# Side-chain replacements in a minibinder against a NifX-family protein

The target is a predicted bacterial Fe-Mo cluster-binding protein of the NifX family, or one domain of it.

Target sequence: MKIAFTSQGTTPDAPMDPRFGRTAFLLVYDEESGQYEHCDNRQVEGVAHGAAVQTARRLFEMGAQVLVTGNGPGGNAASVLQRSGVQTFIGAGGMTVERAYAAWKSGKLQRFE

Starting binder, the first reference: SIEEEIEDLKRRAPHANMSTLFDVYYLFFVVQERLEEMGEEETELRERYESYYSQLSELVPEATRKIEEKERRERRRHHN

A model of the two together, with the target as the first chain:
């Protein structure tokens, strides 16, 4: 299973980015390989409109089936994530990516619907 | 132009894939965000963007339906 995290950095010890649409980085963990991949998402800071859809597209194209983030996506982004089949979990702000993974794995994060 | 982009999406929607759906949602949300930024004085621009919004809102369910039809066909192949 591949799980995407919104991150302030490129490694699993980086703090979560509480923002979804304008997250600095996406980290995707592949449970089968045990490897993290990252995407530099900082170019969305210059996007006037539609940033959250671009971010959603990127994590979808990386093969993510689950999203773990801090704040919930706005209604617009939530719609496209839902249609993409990506399950979203929230409340990971203030954690590192690796701690957010552990929290998700143990069922401690709230599912966003 | 936004009009040209909408006409392109109308042509693509009957054969939509996920790329089409992301393009529709992107433009739909751009139009919606622009409408939220407009002041009351921008009546002519608002009318244009409301028309864009209406057209894009019709494309969302059409593209979604076509993707679901493709997914159903693929699921049948995987169950064999």
């Amino acid at each position: 299973m591949k799980i995407a995290f919104t991150s302030q950095g490129t490694t699993p010890d980086a703090p979560m980015d509480p923002r979804f649409g304008r997250t600095a980085f996406l980290l995707v963990y592949d449970e089968e390989s045990g490897q993290y991949e990252h995407c530099d998402n900082r170019q969305v800071e210059g996007v006037a409109h539609g940033a959250a859809v671009q971010t959603a597209r990127r994590l979808f194209e990386m093969g993510a089936q689950v999203l773990v983030t801090g704040n919930g996506p706005g209604g617009n982004a939530a719609s496209v994530l839902q249609r993409s089949g990506v399950q979203t979990f929230i409340g990971a702000g203030g954690m590192t990516v690796e701690r957010a993974y552990a929290a998700w794995k143990s069922g401690k994060l709230q599912r966003f619907e | 132009s936004i009009e040209e982009e909408i006409e392109d999406l109308k042509r693509r929607a009957p054969h939509a894939n996920m790329s089409t759906l992301f393009d529709v949602y992107y433009l739909f949300f751009v139009v919606q965000e622009r409408l939220e930024e407009m002041g009351e004085e921008e009546t002519e621009l608002r009318e244009r963007y409301e028309s864009y919004y209406s057209q894009l809102s019709e494309l969302v369910p059409e593209a979604t339906r076509k993707i679901e039809e493709k997914e159903r066909r693929e699921r049948r192949r995987h169950h064999n």

All structures here are computed, and each outcome is inferred from how a prediction rates the interface rather than from a measurement.

1. Replacement of M with N at binder position 18 is predicted to weaken binding greatly. M18 rests against the target's F60 and S84, whereas the variant cannot be placed reliably on the target. A short, polar amide is probably a poor substitute for methionine beside an aromatic ring. The starting design remains the reference.

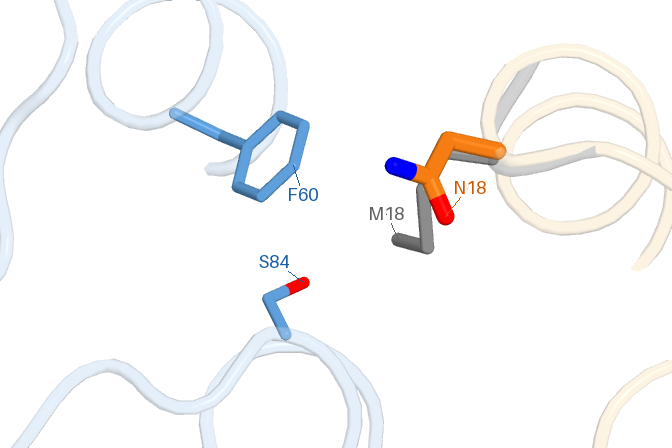
M to N at position 18, overlaid on the starting pose, with the old side chain gray, the new one orange and target F60 and S84 blue. In every panel, a dashed line is a polar contact in that particular model; a bond that most other predictions lack is treated as absent in the text.

2. With F to E at position 29, the modelled interaction gets much stronger. Glutamate keeps the ring's contacts with target V53 and N76, reaches G50, and hydrogen-bonds to the backbone of A52 and V53. These two residues lie at the start of a helix, where free backbone NH groups plausibly favor a polar acceptor. This variant becomes the reference.

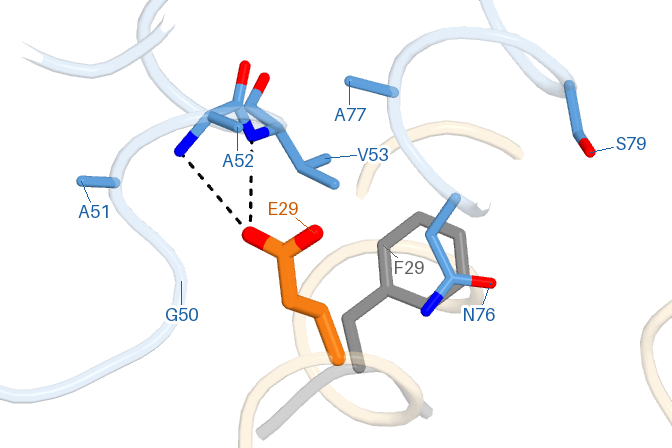
F to E at position 29, with target G50, A52, V53 and N76.

3. The variant with F to Y at position 22 and Q to Y at position 32 scores below the reference. Y22 retains the contacts with target A56, R57, F60 and V80 and adds a hydrogen bond to S84, while Y32 loses glutamine's bond to target N76. Either that loss or the cost of burying a hydroxyl could be responsible.

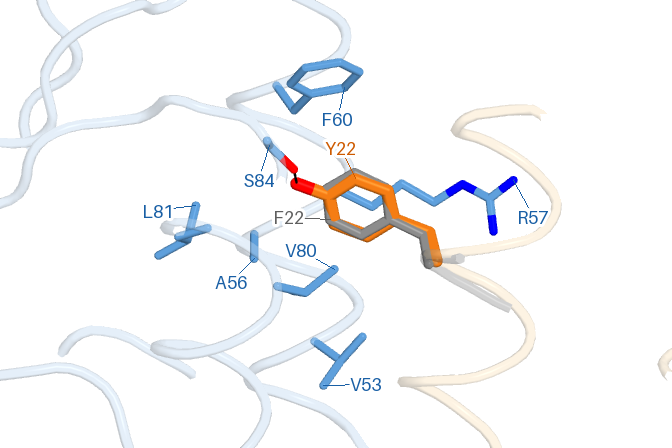
F to Y at position 22, among target A56, R57, F60, V80 and S84.

4. Changing E to P at position 40 leaves predicted binding about the same. Neither side chain makes a lasting contact with the target from this loop, which appears to tolerate proline. The reference stays as it is.

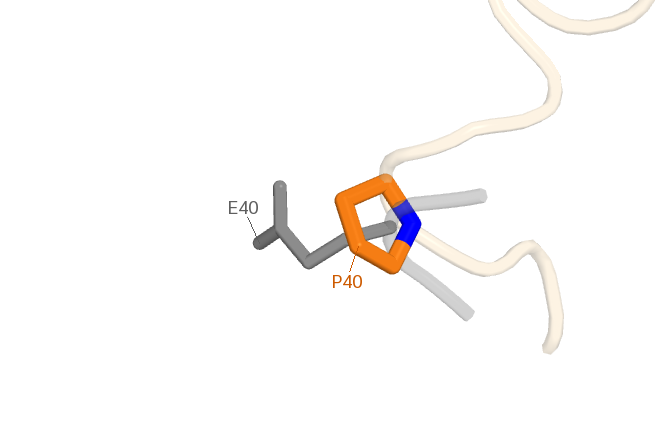
E to P at position 40, with no target residue nearby.

5. The variant with E to L at position 62 scores level with the reference and is not kept. This site in the binder's third helix has no persistent target partner, whether it is charged or hydrophobic.

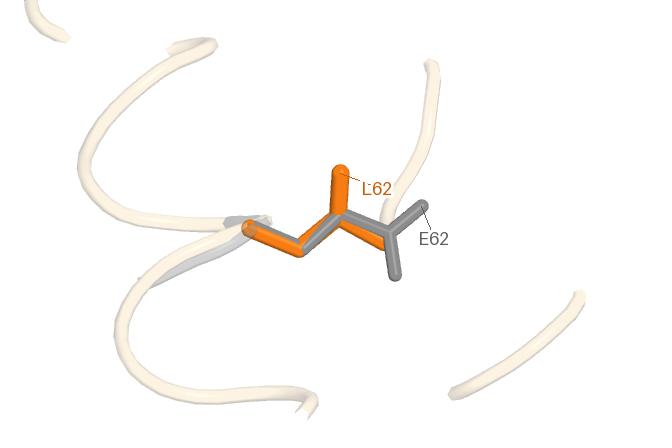
E to L at position 62, with no target residue close enough to draw.

6. Together, D to E at position 23 and V to H at position 30 are predicted to impair binding. The salt bridge from position 23 to target R57 survives, as does the contact from position 30 to target H49. Binder E29 loses its bond to the target's A52 backbone, but the contacts at the replaced sites do not explain the decline.

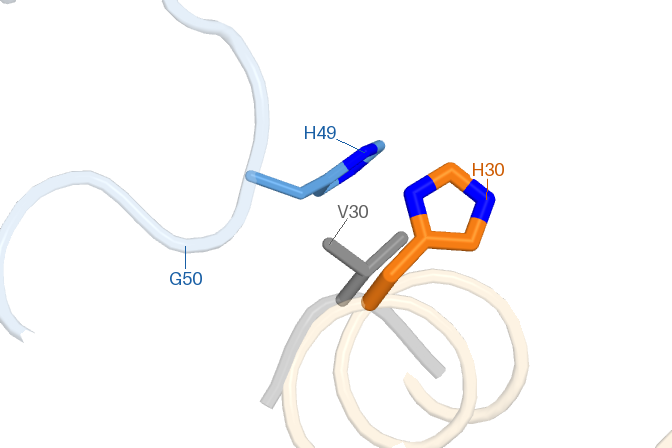
V to H at position 30, beside target H49 and G50.

7. After E to T at position 33, the modelled interaction gets weaker. Both residues lie against target H49, but only glutamate hydrogen-bonds to the backbone of G50, which threonine is probably too short to reach. Binder L21 and Y26 also lose contact with target V80 and V53, respectively.

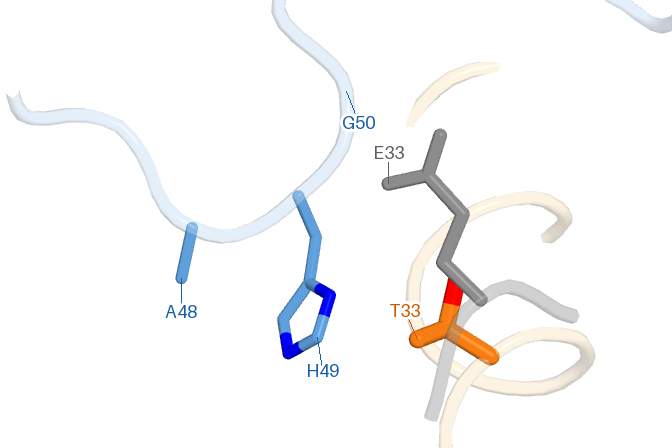
E to T at position 33, beside target A48, H49 and G50.

8. The variant with E to Y at position 29 scores far below the reference. Tyrosine still touches target G50, V53 and N76 but makes neither backbone hydrogen bond, and binder E33 loses its bond to target G50. Like the original phenylalanine, it suggests that a bulky ring suits this helix end poorly.

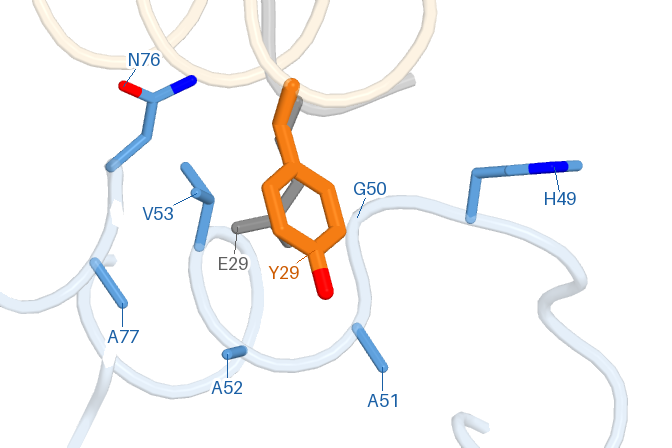
E to Y at position 29, with target G50, A52, V53 and N76.

9. Combining Y to H at position 25 with Q to K at position 32 has little effect on predicted binding. H25 gives up tyrosine's contacts with target V53 and S79, keeps V80 and N76, and hydrogen-bonds to the latter. That bond may offset the one lost at position 32, where lysine only grazes N76. Neither replacement is kept.

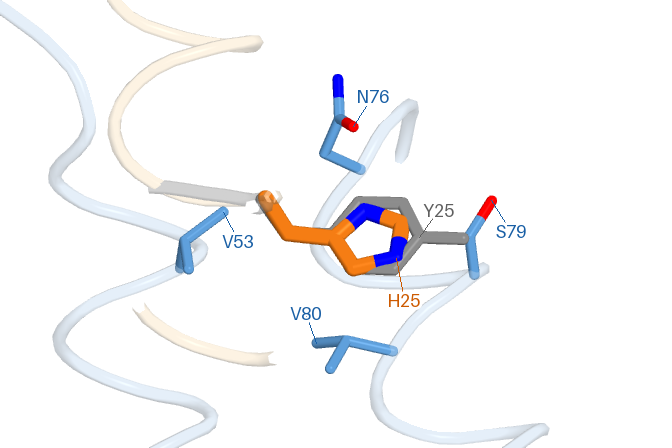
Y to H at position 25, with target V53, N76, S79 and V80.

10. With Y to W at position 26 and E to L at position 68, the modelled interaction is essentially unchanged. W26 covers target G50 and V53 but no longer Q54, and binder S19 loses its bond to target R57. Closer contact between L68 and target R83 may compensate. The reference stands.

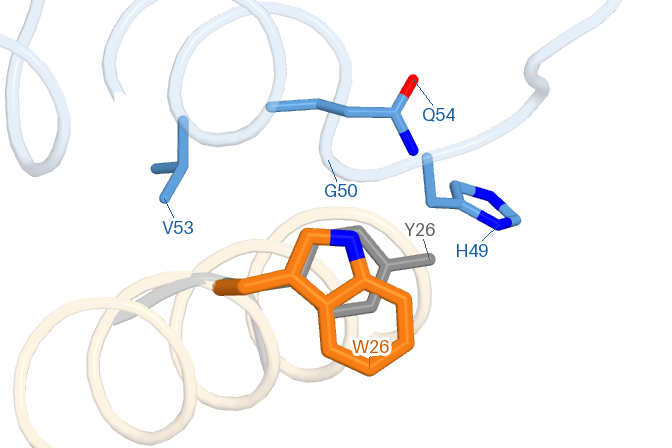
Y to W at position 26, near target G50, V53 and Q54.

11. Changing T to K at position 64 makes no appreciable difference to predicted binding and is not carried forward. Both side chains merely brush target R83, so little is gained or lost.

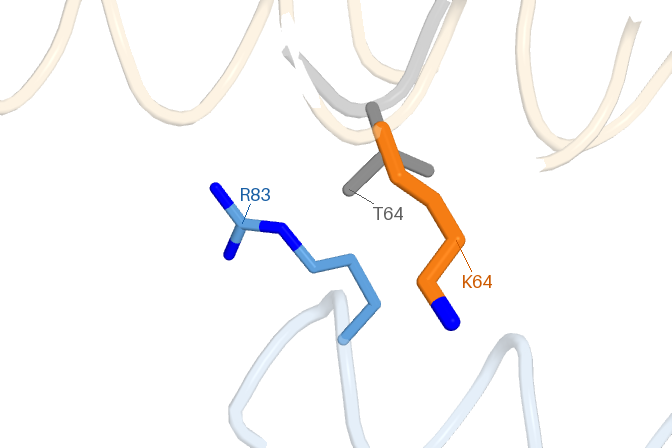
T to K at position 64, near target R83.

12. The variant with E to Q at position 29 and V to I at position 30 scores about the same as the reference. Q29 stays against target G50 and V53 but hydrogen-bonds to N76 in place of the backbone, while I30 preserves the contact with target H49. Unless isoleucine masks a loss, a slender polar side chain at position 29 seems to matter more than its charge. The reference is retained.

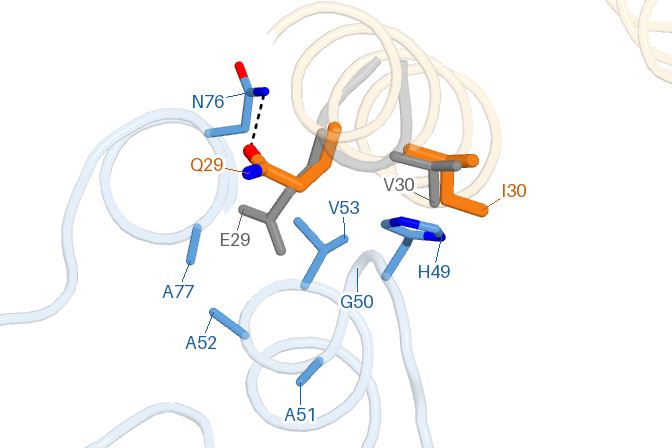
E to Q at position 29 and V to I at position 30, with target H49, G50, V53 and N76.

13. Pairing L to F at position 21 with Y to T at position 26 is predicted to weaken binding. F21 meets target V80 and R83 as leucine does. T26, however, hardly reaches target V53, whereas tyrosine spans G50, V53 and Q54. This lost coverage is the likelier cause, though the replacements are not tested separately.

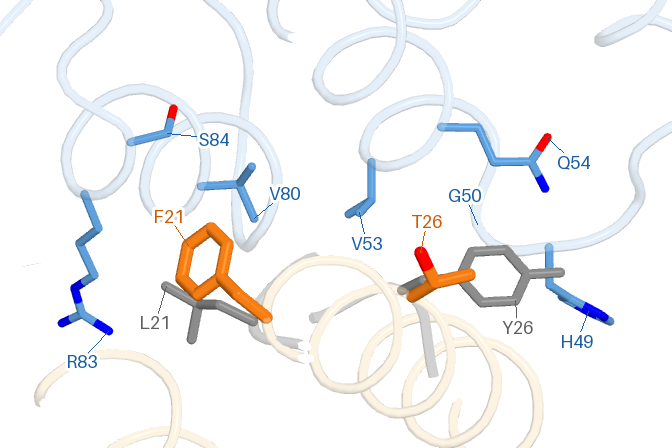
L to F at position 21 and Y to T at position 26, with target G50, V53, Q54, V80 and R83.

14. With Y to L at position 25, the modelled interaction gets much weaker. Tyrosine lies across target V53, N76, S79 and V80, of which leucine keeps only V80. Binder L21 and F22 also lose contact with target V80 and A56, respectively. Since histidine is tolerated in variant 9, the site appears to favor a flat ring with a polar group.

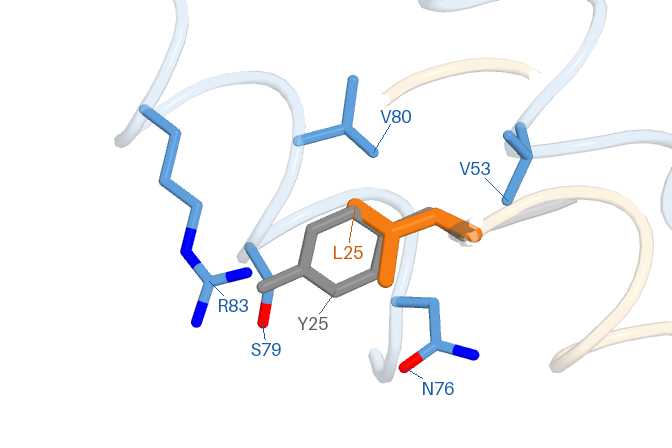
Y to L at position 25, with target V53, N76, S79 and V80.

15. The variant carrying S to Q at position 19 and Y to I at position 26 scores below the reference. Q19 lacks serine's hydrogen bond to target R57. I26 touches target V53, Q54 and R57 but leaves G50, perhaps because a branched chain cannot extend as far as a ring. Either replacement may contribute.

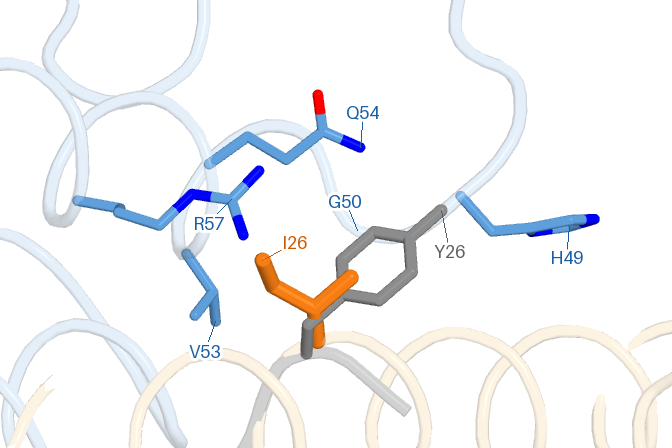
Y to I at position 26, with target G50, V53, Q54 and R57.

16. Together, R to M at position 34 and T to W at position 64 are predicted to improve binding. M34 maintains the contact with target H49, and W64 settles against target R83, which threonine scarcely meets. An indole offers arginine a broad face that the lysine of variant 11 lacks, although methionine may share the credit. Both replacements enter the reference.

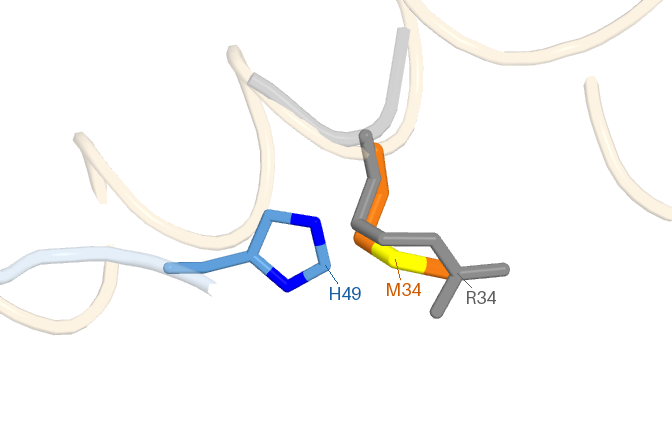
R to M at position 34, beside target H49.

17. Changing D to L at position 23 and V to I at position 60 is predicted to impair binding. Leucine cannot form aspartate's salt bridge with target R57, while position 60 stays at the fringe of target R83. Loss of the charge pair is the more plausible explanation.

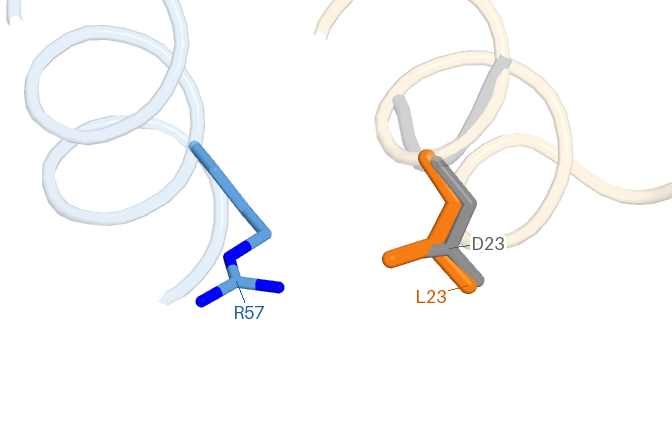
D to L at position 23, beside target R57.

18. The variant with F to R at position 28 and L to R at position 45 scores above the reference. Phenylalanine only skims target N76, whereas R28 lies against it and forms a hydrogen bond. Binder E29 also regains its bond to the target's A52 backbone, lost in variant 16. Position 45 has no regular target contact before or after, so R28 is the likelier contributor. Both replacements are carried forward.

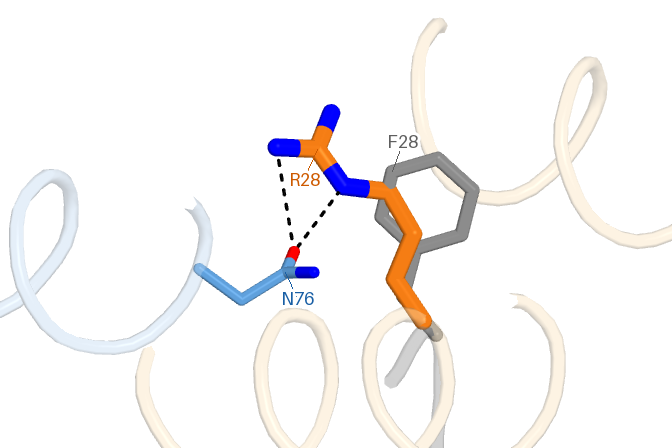
F to R at position 28, beside target N76.

19. With Y to I at position 26 and Q to A at position 32, the modelled interaction gets far weaker. I26 again leaves target G50, and alanine cannot supply the hydrogen bond to target N76. Farther away, binder M18 loses target S84, and binder L21 loses target V80 and R83, suggesting that the pair disturbs how the whole helix sits.

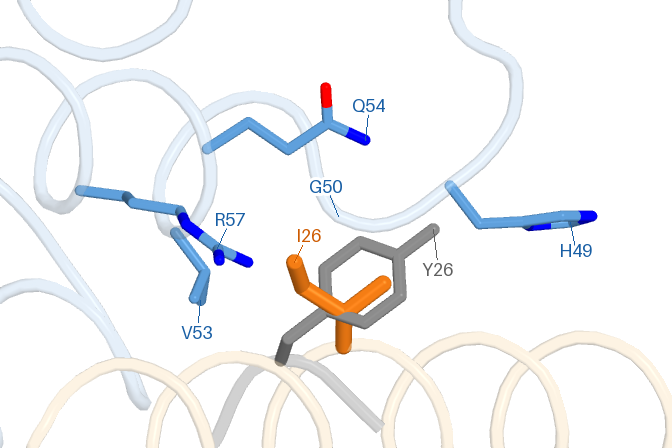
Y to I at position 26, near target G50, V53 and Q54.

The best design is variant 18, which scores far above the start. It carries F to R at position 28, F to E at position 29, R to M at position 34, L to R at position 45 and T to W at position 64.

Final sequence: SIEEEIEDLKRRAPHANMSTLFDVYYLREVVQEMLEEMGEEETERRERYESYYSQLSELVPEAWRKIEEKERRERRRHHN

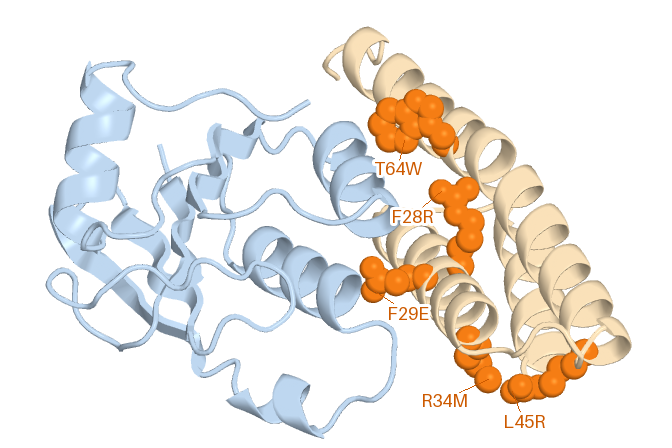
The final complex, with the target pale blue, the binder pale orange and side chains that differ from the start as orange spheres.

The predictions favor an interface carried by the binder's second helix. At one end, hydrophobic M18, L21 and F22 cover the target surface around F60 and V80, with binder S19 and an acidic residue at position 23 engaging target R57. In the middle, positions 25 and 26 favor rings: tyrosine serves at both, and histidine at 25 and tryptophan at 26 are tolerated in paired replacements.

Toward the other end, the predictions favor hydrogen bonding. Position 29 needs a slender polar residue, glutamate or possibly glutamine, and binder E33 reaches the backbone of target G50. Binder R28 and Q32 address target N76, and W64 on the third helix covers target R83, though the support for these three comes only from paired replacements.

The clearest choices to avoid in the binder are an aromatic ring at 29, asparagine at 18, leucine at 25 and threonine at 33. Paired replacements also argue against short branched residues at 26 and against removing the charge at 23.